# Minibinder contacts on a pyridoxamine 5'-phosphate oxidase family protein

A tryptophan set among valine and leucine side chains on a strand marked the binding site of this target, a pyridoxamine 5'-phosphate oxidase family protein from Actinomycetota. Nothing was tested in the laboratory; all structures and effects on binding were model predictions.

Target sequence: MPPAPTLVAEATRRSGVVWVGSPTAAPTLVWHLWHDDAVYVVCGGSEQSLPALGPTATVTVRSKSGSRVVDWAASVHRVEPGTERWVEVAPLLAAARLNAADAAGLIARWATSSTVLRLSPTGVV

Starting binder: MSEAEKREKRIMKMFEKEIEKLPPKIRESVKKKLRIVINNNPQASLKLIEIMFDEIVYEMKALEAQ

In silico complex, binder last:
């Protein structure tokens, strides 16, 4: 089944939180950033806890109406501090957290104490 | 009592009435998951905590109905 980027993108972008799971990890509720056709999650350290996912995950999001659940499959990659991707998305993640008063301090703390994951769609489940 | 414990108690109190409206079978599970969310997100706004609470309730009701 081909991916459904519009449905995936609309449901995921409109929700402030999603469930993230994998064959080895029960779904965990996390806040996220939808950016460039992917979900980004910062976890660990003083941030939300997320069990190790391995190379693939399932993202579950409830539609805004609440009547429909979208499950989509993702490939999982870590965004390394100091990379071009990190520089692009870390400020956006800080803004999505709604704690803008200390964004630079927050990003610096993430680089040493947390993990940023990119979950990119591979198909609708 | 630590600041984290004070925050948890304050937020749990704010949701107390809504939790009491839930089916009795899921109340303790919802409380447990809400405490986890609160403590796993020490810098989250109350608005984010409320959004996560609503999703917890949805999940617990869906699981109980199966």
């Amino acid at each position: 089944m081909p991916p459904a980027p519009t449905l995936v993108a609309e449901a995921t972008r409109r929700s402030g939180v999603v469930w993230v799971g994998s064959p080895t990890a029960a779904p965990t509720l996390v806040w996220h950033l939808w950016h460039d056709d992917a979900v980004y999650v910062v976890c660990g350290g003083s941030e939300q806890s997320l069990p190790a996912l391995g190379p693939t995950a399932t993202v579950t999001v409830r539609s805004k109406s609440g009547s429909r659940v979208v499950d989509w499959a993702a490939s999982v990659h870590r965004v390394e501090p100091g990379t071009e991707r990190w520089v692009e998305v870390a400020p956006l993640l800080a803004a999505a957290r709604l704690n803008a008063a200390d964004a630079a301090g927050l990003i610096a703390r993430w680089a040493t104490s947390s993990t940023v994951l990119r979950l990119s769609p591979t198909g609708v489940v | 009592m630590s600041e984290a414990e004070k925050r948890e108690k304050r937020i749990m109190k704010m949701f107390e009435k809504e939790i009491e409206k839930l089916p009795p079978k899921i109340r303790e599970s919802v409380k447990k998951k809400l405490r986890i969310v609160i403590n796993n997100n020490p810098q989250a706004s109350l608005k984010l905590i409320e959004i996560m609470f609503d999703e917890i309730v949805y999940e617990m009701k869906a699981l109980e109905a199966q």

That tryptophan, Trp31, lay against Leu48 and Met52 on the third helix of the 66-residue binder. Along the same helix, Ile51, Met52 and Glu55 covered target Val17, Glu55 and Tyr58 met target Arg62, and Glu59 rested on another target tryptophan, Trp19. Binder Asn40 and Asn41 touched a target loop at Ser49 and Gln48, respectively. Each variant was compared with the reference, the best design up to that point.

## The strands around Arg62 and Trp19

The first variant changed binder glutamate 55 to aspartate. The glutamate had lain across target Val17 and Leu29 and formed a salt bridge with Arg62. Computed binding went down, and the starting design remained the reference. The variant could not be placed reliably on the target. Aspartate keeps the charge but is one methylene shorter, which suggested that reach mattered here.

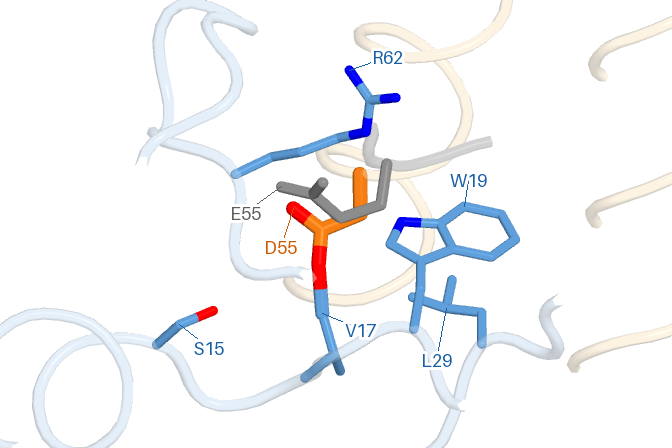
Glutamate 55 (gray) to aspartate (orange) is shown with target Val17, Trp19, Leu29 and Arg62 (blue). Each close-up shows one of several predicted models, with close polar atoms joined by dashes; the discussion ignores those that don't recur across predictions.

On the binder's second helix, lysine 33 to glutamine replaced a residue with no consistent target contact. The predicted effect was positive, and Gln33 entered the reference. The glutamine only grazed target Trp19, too little to explain the gain, although removing a positive charge near an arginine-rich site may have helped.

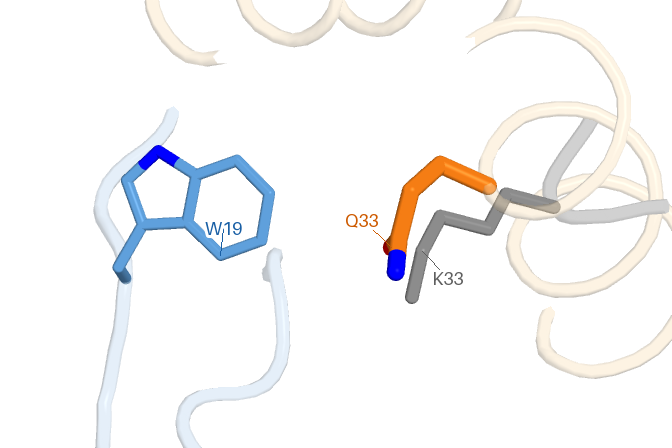
Lysine 33 to glutamine appears beside target Trp19.

## The Ser46 to Ser49 loop and the neighboring strands

Asparagine 40 to isoleucine altered a second-helix residue that sat against target Ser49, with a hydrogen bond joining their backbones. The swap was expected to reduce affinity sharply and was dropped. No dependable complex emerged. Isoleucine could in principle make the same backbone bond, so its branched, nonpolar side chain may have hindered the close approach to this polar loop.

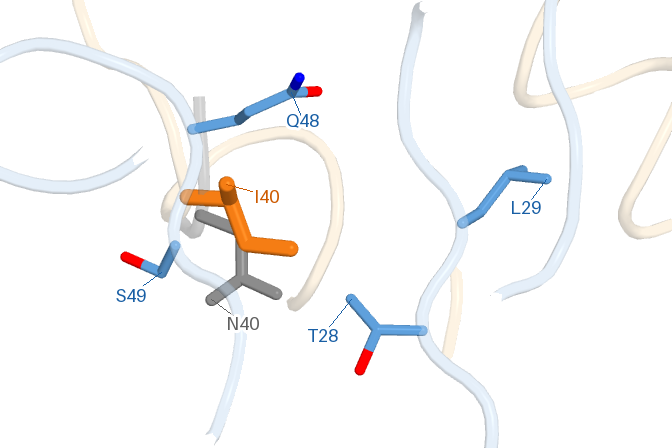
Asparagine 40 to isoleucine is overlaid on the reference pose near target Thr28, Leu29, Gln48 and Ser49.

The next variant combined glutamine 43 to tryptophan with glutamate 55 to aspartate. Gln43, in a binder loop, had touched target Ser46. In this reference Glu55 contacted target Val17, Trp19 and Leu29, without the Arg62 salt bridge. The pair was far inferior by the score and was discarded. Its binding position was unresolved, and since Asp55 had already been unfavorable alone, the tryptophan's share could not be judged.

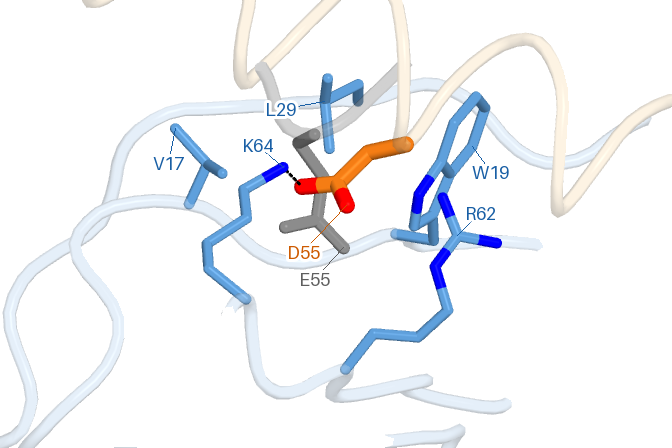
Glutamate 55 to aspartate is drawn among target Val17, Trp19, Leu29, Arg62 and Lys64.

Binder loop residue Asn41 had leaned on target Gln48. With asparagine 41 to phenylalanine, computed binding fell steeply, and the reference stood. The prediction settled on no clear arrangement. A large aromatic ring was probably a poor substitute for a small amide at this polar contact.

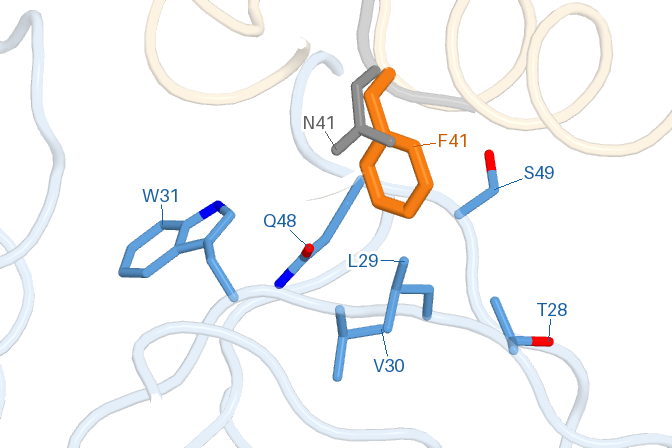
Asparagine 41 to phenylalanine is laid onto the reference pose by target Val30, Trp31, Gln48 and Ser49.

Isoleucine 51 to threonine came together with glutamate 55 to asparagine. Both original residues had covered target Val17, and Glu55 also reached Trp19 and Leu29. The predicted effect was strongly negative, so neither was kept. The binder lacked a reliable placement. Both swaps shortened side chains and plausibly removed nonpolar cover from Val17, but their separate costs were unknown.

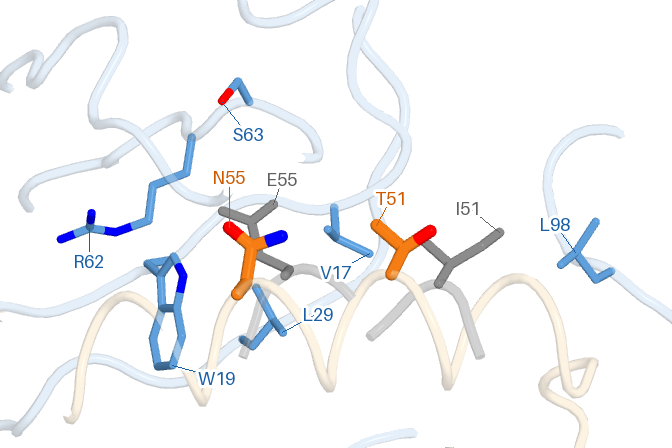
Isoleucine 51 to threonine and glutamate 55 to asparagine are shown with target Val17, Trp19, Leu29, Arg62 and Leu98.

Leucine 48 to phenylalanine changed a third-helix residue that rested on target Trp31. It was expected to reduce affinity greatly, and Leu48 stayed. No trustworthy bound structure was obtained. Hydrophobicity alone seemed insufficient, perhaps because a rigid ring could not fit where leucine had.

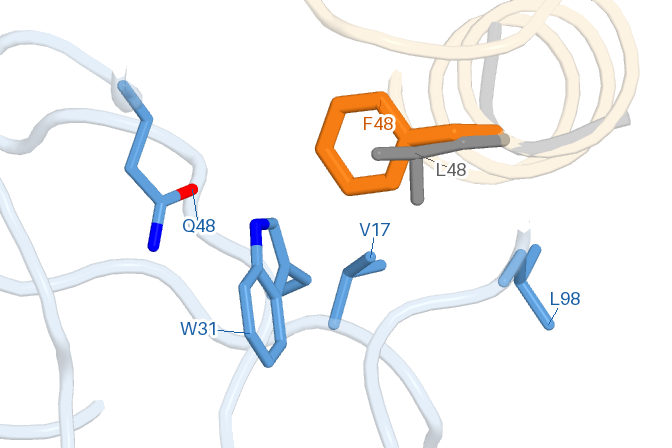
Leucine 48 to phenylalanine is superimposed on the reference pose with target Val17, Trp31, Gln48 and Leu98.

## The arginine flanks and the Trp31 patch

Glutamine 43 to glutamate was paired with tyrosine 58 to phenylalanine. Gln43 had contacted target Ser46, while Tyr58 lay along target Arg62, Lys64 and Gly66 and hydrogen-bonded to the Gly66 backbone. The variant was expected to enhance affinity, and both swaps were carried forward.

Glu43 kept the Ser46 contact and formed salt bridges with target Arg97 and Arg109, despite sitting near the like charge of Glu47. Phe58 retained only the Arg62 contact, and the salt bridge to that arginine passed from binder Glu59 to Glu55. The new charge pairing may have contributed, but neither swap was tested alone.

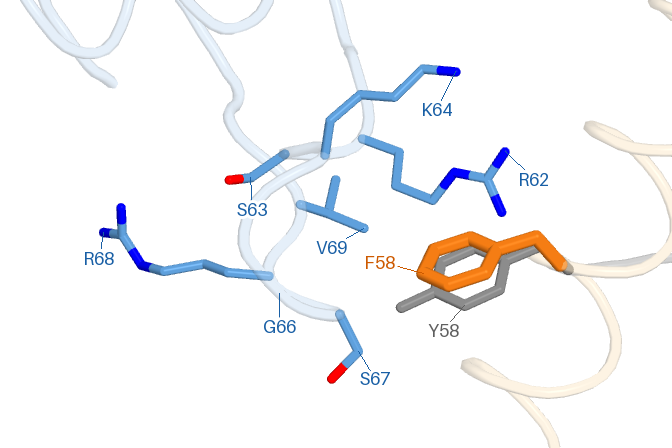
Tyrosine 58 to phenylalanine appears against the target stretch from Arg62 to Val69.

Another variant joined leucine 48 to lysine with glutamate 55 to alanine. Leu48 had met target Trp31, and Glu55 had spanned Val17 and Leu29 to pair with Arg62. Computed binding dropped a long way, leaving the reference unchanged. The docking was uncertain. A charge on the hydrophobic patch and the loss of most of side chain 55 could each have been responsible.

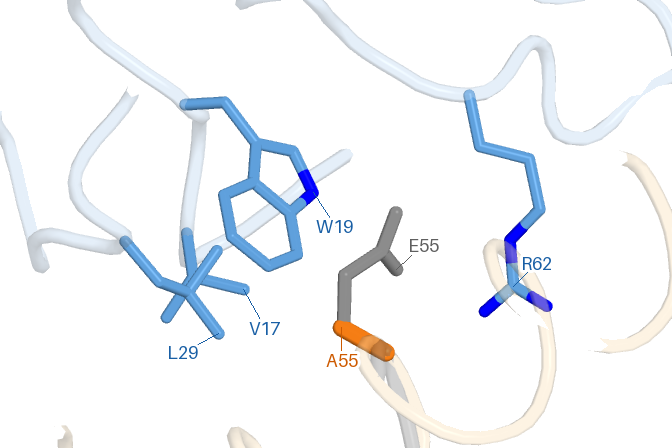
Glutamate 55 to alanine is overlaid on the reference pose with target Val17, Trp19, Leu29 and Arg62.

Alanine 44 to leucine enlarged a binder loop residue that had just brushed target Asn99. The variant was inferior by the score and was set aside. Leu44 reached target Trp31, and binder Leu48 gained contacts with Arg97 and Leu98. These additions did not explain the decline, though the extra bulk may have strained the loop.

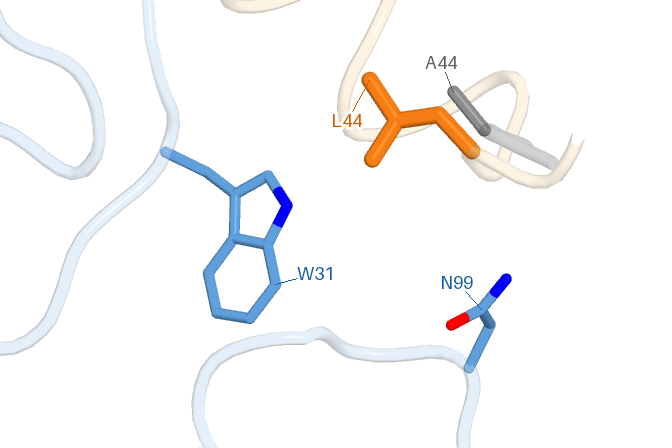
Alanine 44 to leucine is shown with target Trp31 and Asn99.

## The binder loop facing Ser46 and Glu47

Glutamate 43 to aspartate shortened the side chain that touched target Ser46, lay near Glu47 and paired with Arg97 and Arg109. The predicted effect was negative and large, so Glu43 was retained. Asp43 kept the salt bridges and added a backbone hydrogen bond to target Asn99, but lost Ser46. Target Leu98 exchanged binder Lys47 for Leu48, and binder Ile56 met target Leu29. The shorter acid may have shifted the binder unfavorably in reaching the arginines.

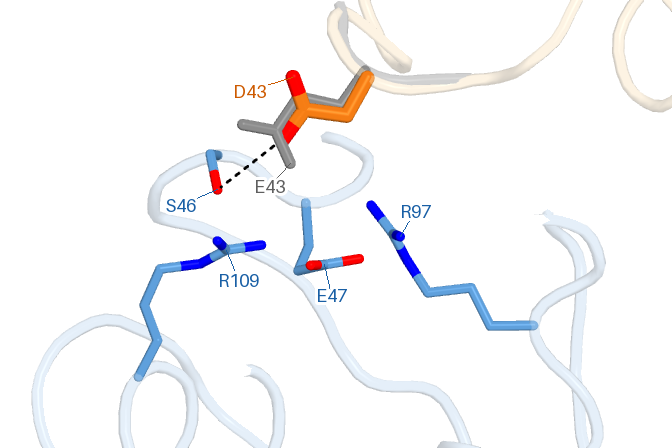
Glutamate 43 to aspartate is drawn with target Ser46, Glu47, Arg97 and Arg109.

Next door, proline 42 to asparagine replaced a residue in faint contact with target Ser46 and Glu47. Computed binding went down, and the proline stayed. Asn42 made no lasting contact, and binder Lys47 came away from target Leu98. Proline restricts the backbone, so its value probably lay in holding the loop's shape.

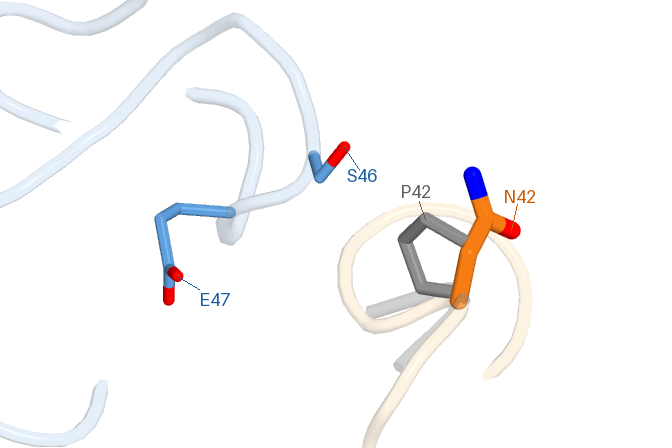
Proline 42 to asparagine appears near target Ser46 and Glu47.

## The third helix along Trp19, Arg62 and Val17

Threonine was then placed opposite target Trp19: glutamate 59 to threonine replaced an acid that had rested on that ring. The variant was far superior by the score and became the reference. Thr59 kept the contact and added a hydrogen bond to Trp19. Elsewhere, binder Leu48 gained target Leu98, Ile56 gained Leu29, and Phe58 gained Arg68. A compact, neutral side chain with hydroxyl and methyl groups likely suited the indole and let the helix settle closer.

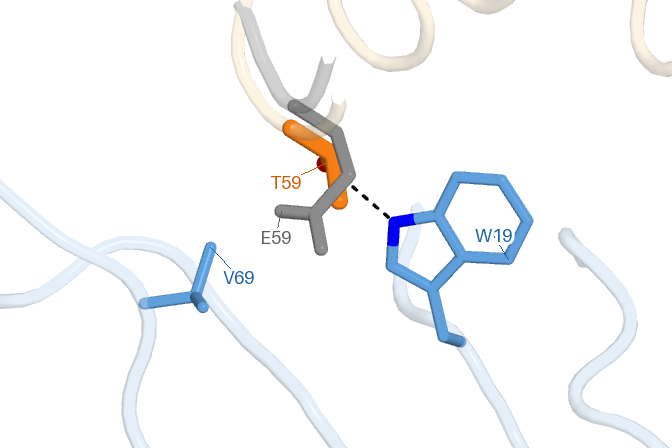
Glutamate 59 to threonine is shown with target Trp19 and Val69.

Phenylalanine 58 to histidine changed a ring that by now lay against target Arg62 and the stretch from Gly66 to Val69. Computed binding was essentially unchanged, and Phe58 remained. His58 touched only Arg62, but binder Ala62 met target Arg68, Leu63 met Val69, and Gln66 hydrogen-bonded to the Val69 backbone. These contacts at the helix end may have offset the loss.

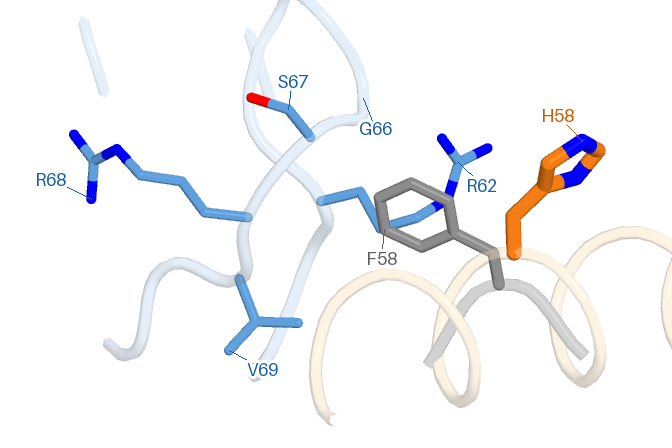
Phenylalanine 58 to histidine is drawn beside target Arg62 and Gly66 through Val69.

Glutamate 43 to asparagine was combined with phenylalanine 58 to arginine. Glu43 had touched target Ser46 and bridged to Arg97 and Arg109, while Phe58 had covered Arg62 and Gly66 through Val69. The predicted effect was about neutral, and neither swap was adopted.

Asn43 traded the salt bridges for a hydrogen bond to the Ser46 backbone and removed the like charge near Glu47. Arg58 lay against target Arg62 despite their shared charge, and binder Leu63 and Gln66 again engaged Val69. The salt bridges at position 43 thus appeared dispensable, although opposing effects of the swaps could have cancelled.

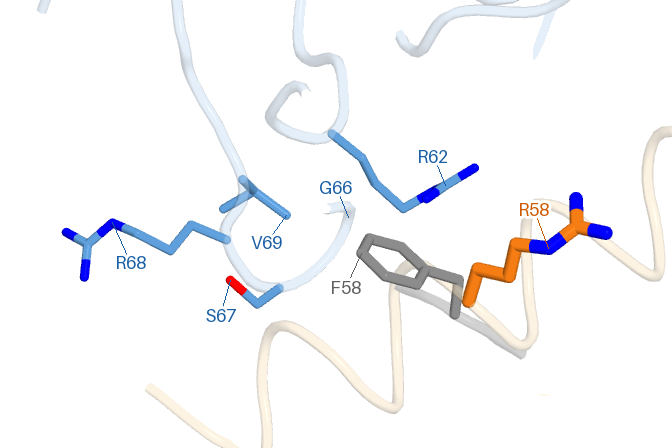
Phenylalanine 58 to arginine appears with target Arg62 and Gly66 through Val69.

Leucine 48 to valine accompanied glutamate 55 to aspartate. Leu48 had contacted target Trp31 and Leu98, and Glu55 had crossed Val17 and Leu29 to its salt bridge with Arg62. The pair was expected to reduce affinity severely and was not retained. No convincing pose was found. Both side chains probably fell short of their partners, but valine's own effect was not isolated.

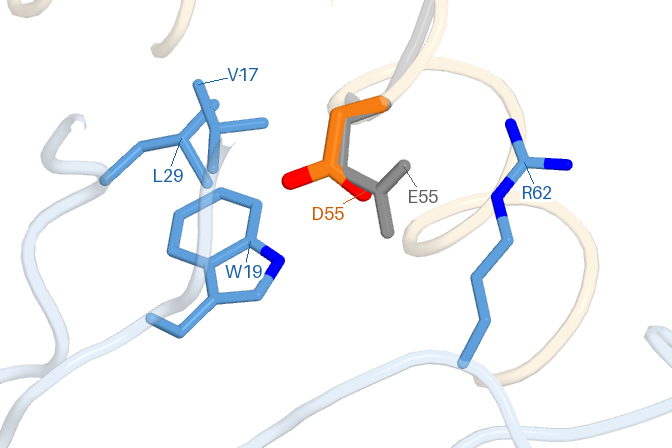
Glutamate 55 to aspartate is laid onto the reference pose among target Val17, Trp19, Leu29 and Arg62.

Glutamate 55 to tyrosine put a ring in place of the acid that contacted target Val17, Leu29 and Arg62. Computed binding went down steeply, and the reference held. Tyr55 touched only Val17, and the salt bridge was gone. Binder Ile51 and Met52 lost target Val17, and Val37 lost Leu29. New contacts formed toward the edges, from binder Pro42 to target Ser46, Phe58 to Lys64 and Thr59 to Arg62. The ring seemed to have wedged the middle of the interface apart.

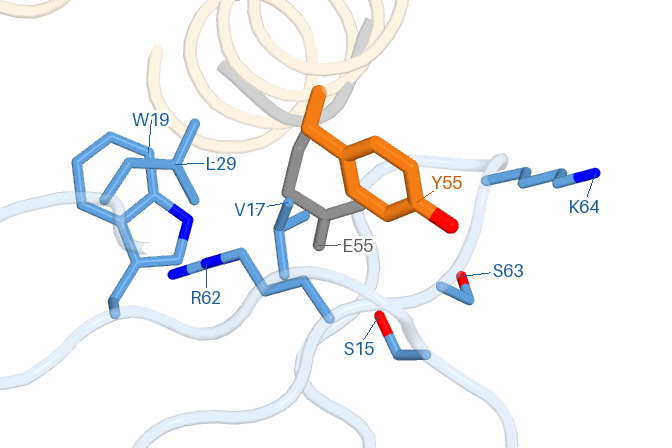
Glutamate 55 to tyrosine is shown with target Val17, Trp19, Leu29, Arg62 and Lys64.

## The whole interface

The best design carried lysine 33 to glutamine, glutamine 43 to glutamate, tyrosine 58 to phenylalanine and glutamate 59 to threonine. It was far superior to the start by the score, and its interface was predicted with confidence.

Final binder: MSEAEKREKRIMKMFEKEIEKLPPKIRESVKKQLRIVINNNPEASLKLIEIMFDEIVFTMKALEAQ

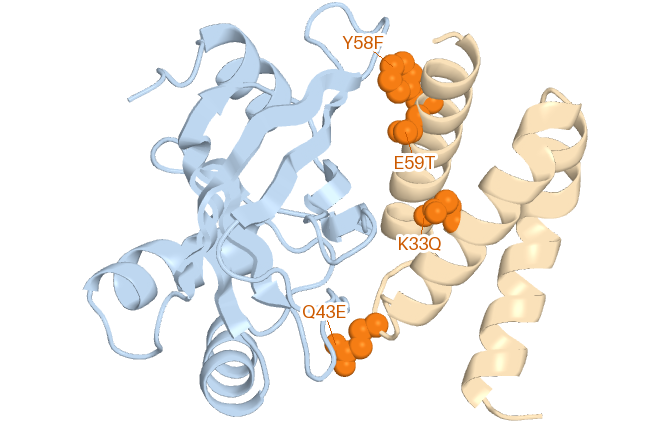
The final complex is shown with the target pale blue, the binder pale orange and the side chains changed from the start as orange spheres.

The predictions favored a helix presenting aliphatic side chains to the target's strands: Leu48 against Trp31 and nearby Leu98, Ile51 against Val17, and Met52 against Val17, Leu29 and Val30. Of these, only Leu48 was varied alone, and Met52 was never changed. Glutamate was preferred at binder position 55, apparently because it was slim enough to lie across Val17 and Leu29 and long enough to reach Arg62. Every variant that replaced it lost predicted binding. The largest computed gain came from a small hydrogen-bonding residue, Thr59, facing target Trp19.

At the edges, the predictions favored keeping binder Asn40, Asn41 and Pro42, a small residue at 44, and glutamine over lysine at 33. Position 43 accepted glutamate, or asparagine alongside Arg58, but not aspartate. Position 58 was tolerant, with histidine about matching phenylalanine. The swaps to avoid were bulky nonpolar residues at 40, 41 and 44, phenylalanine at 48, and a shorter or aromatic side chain at 55.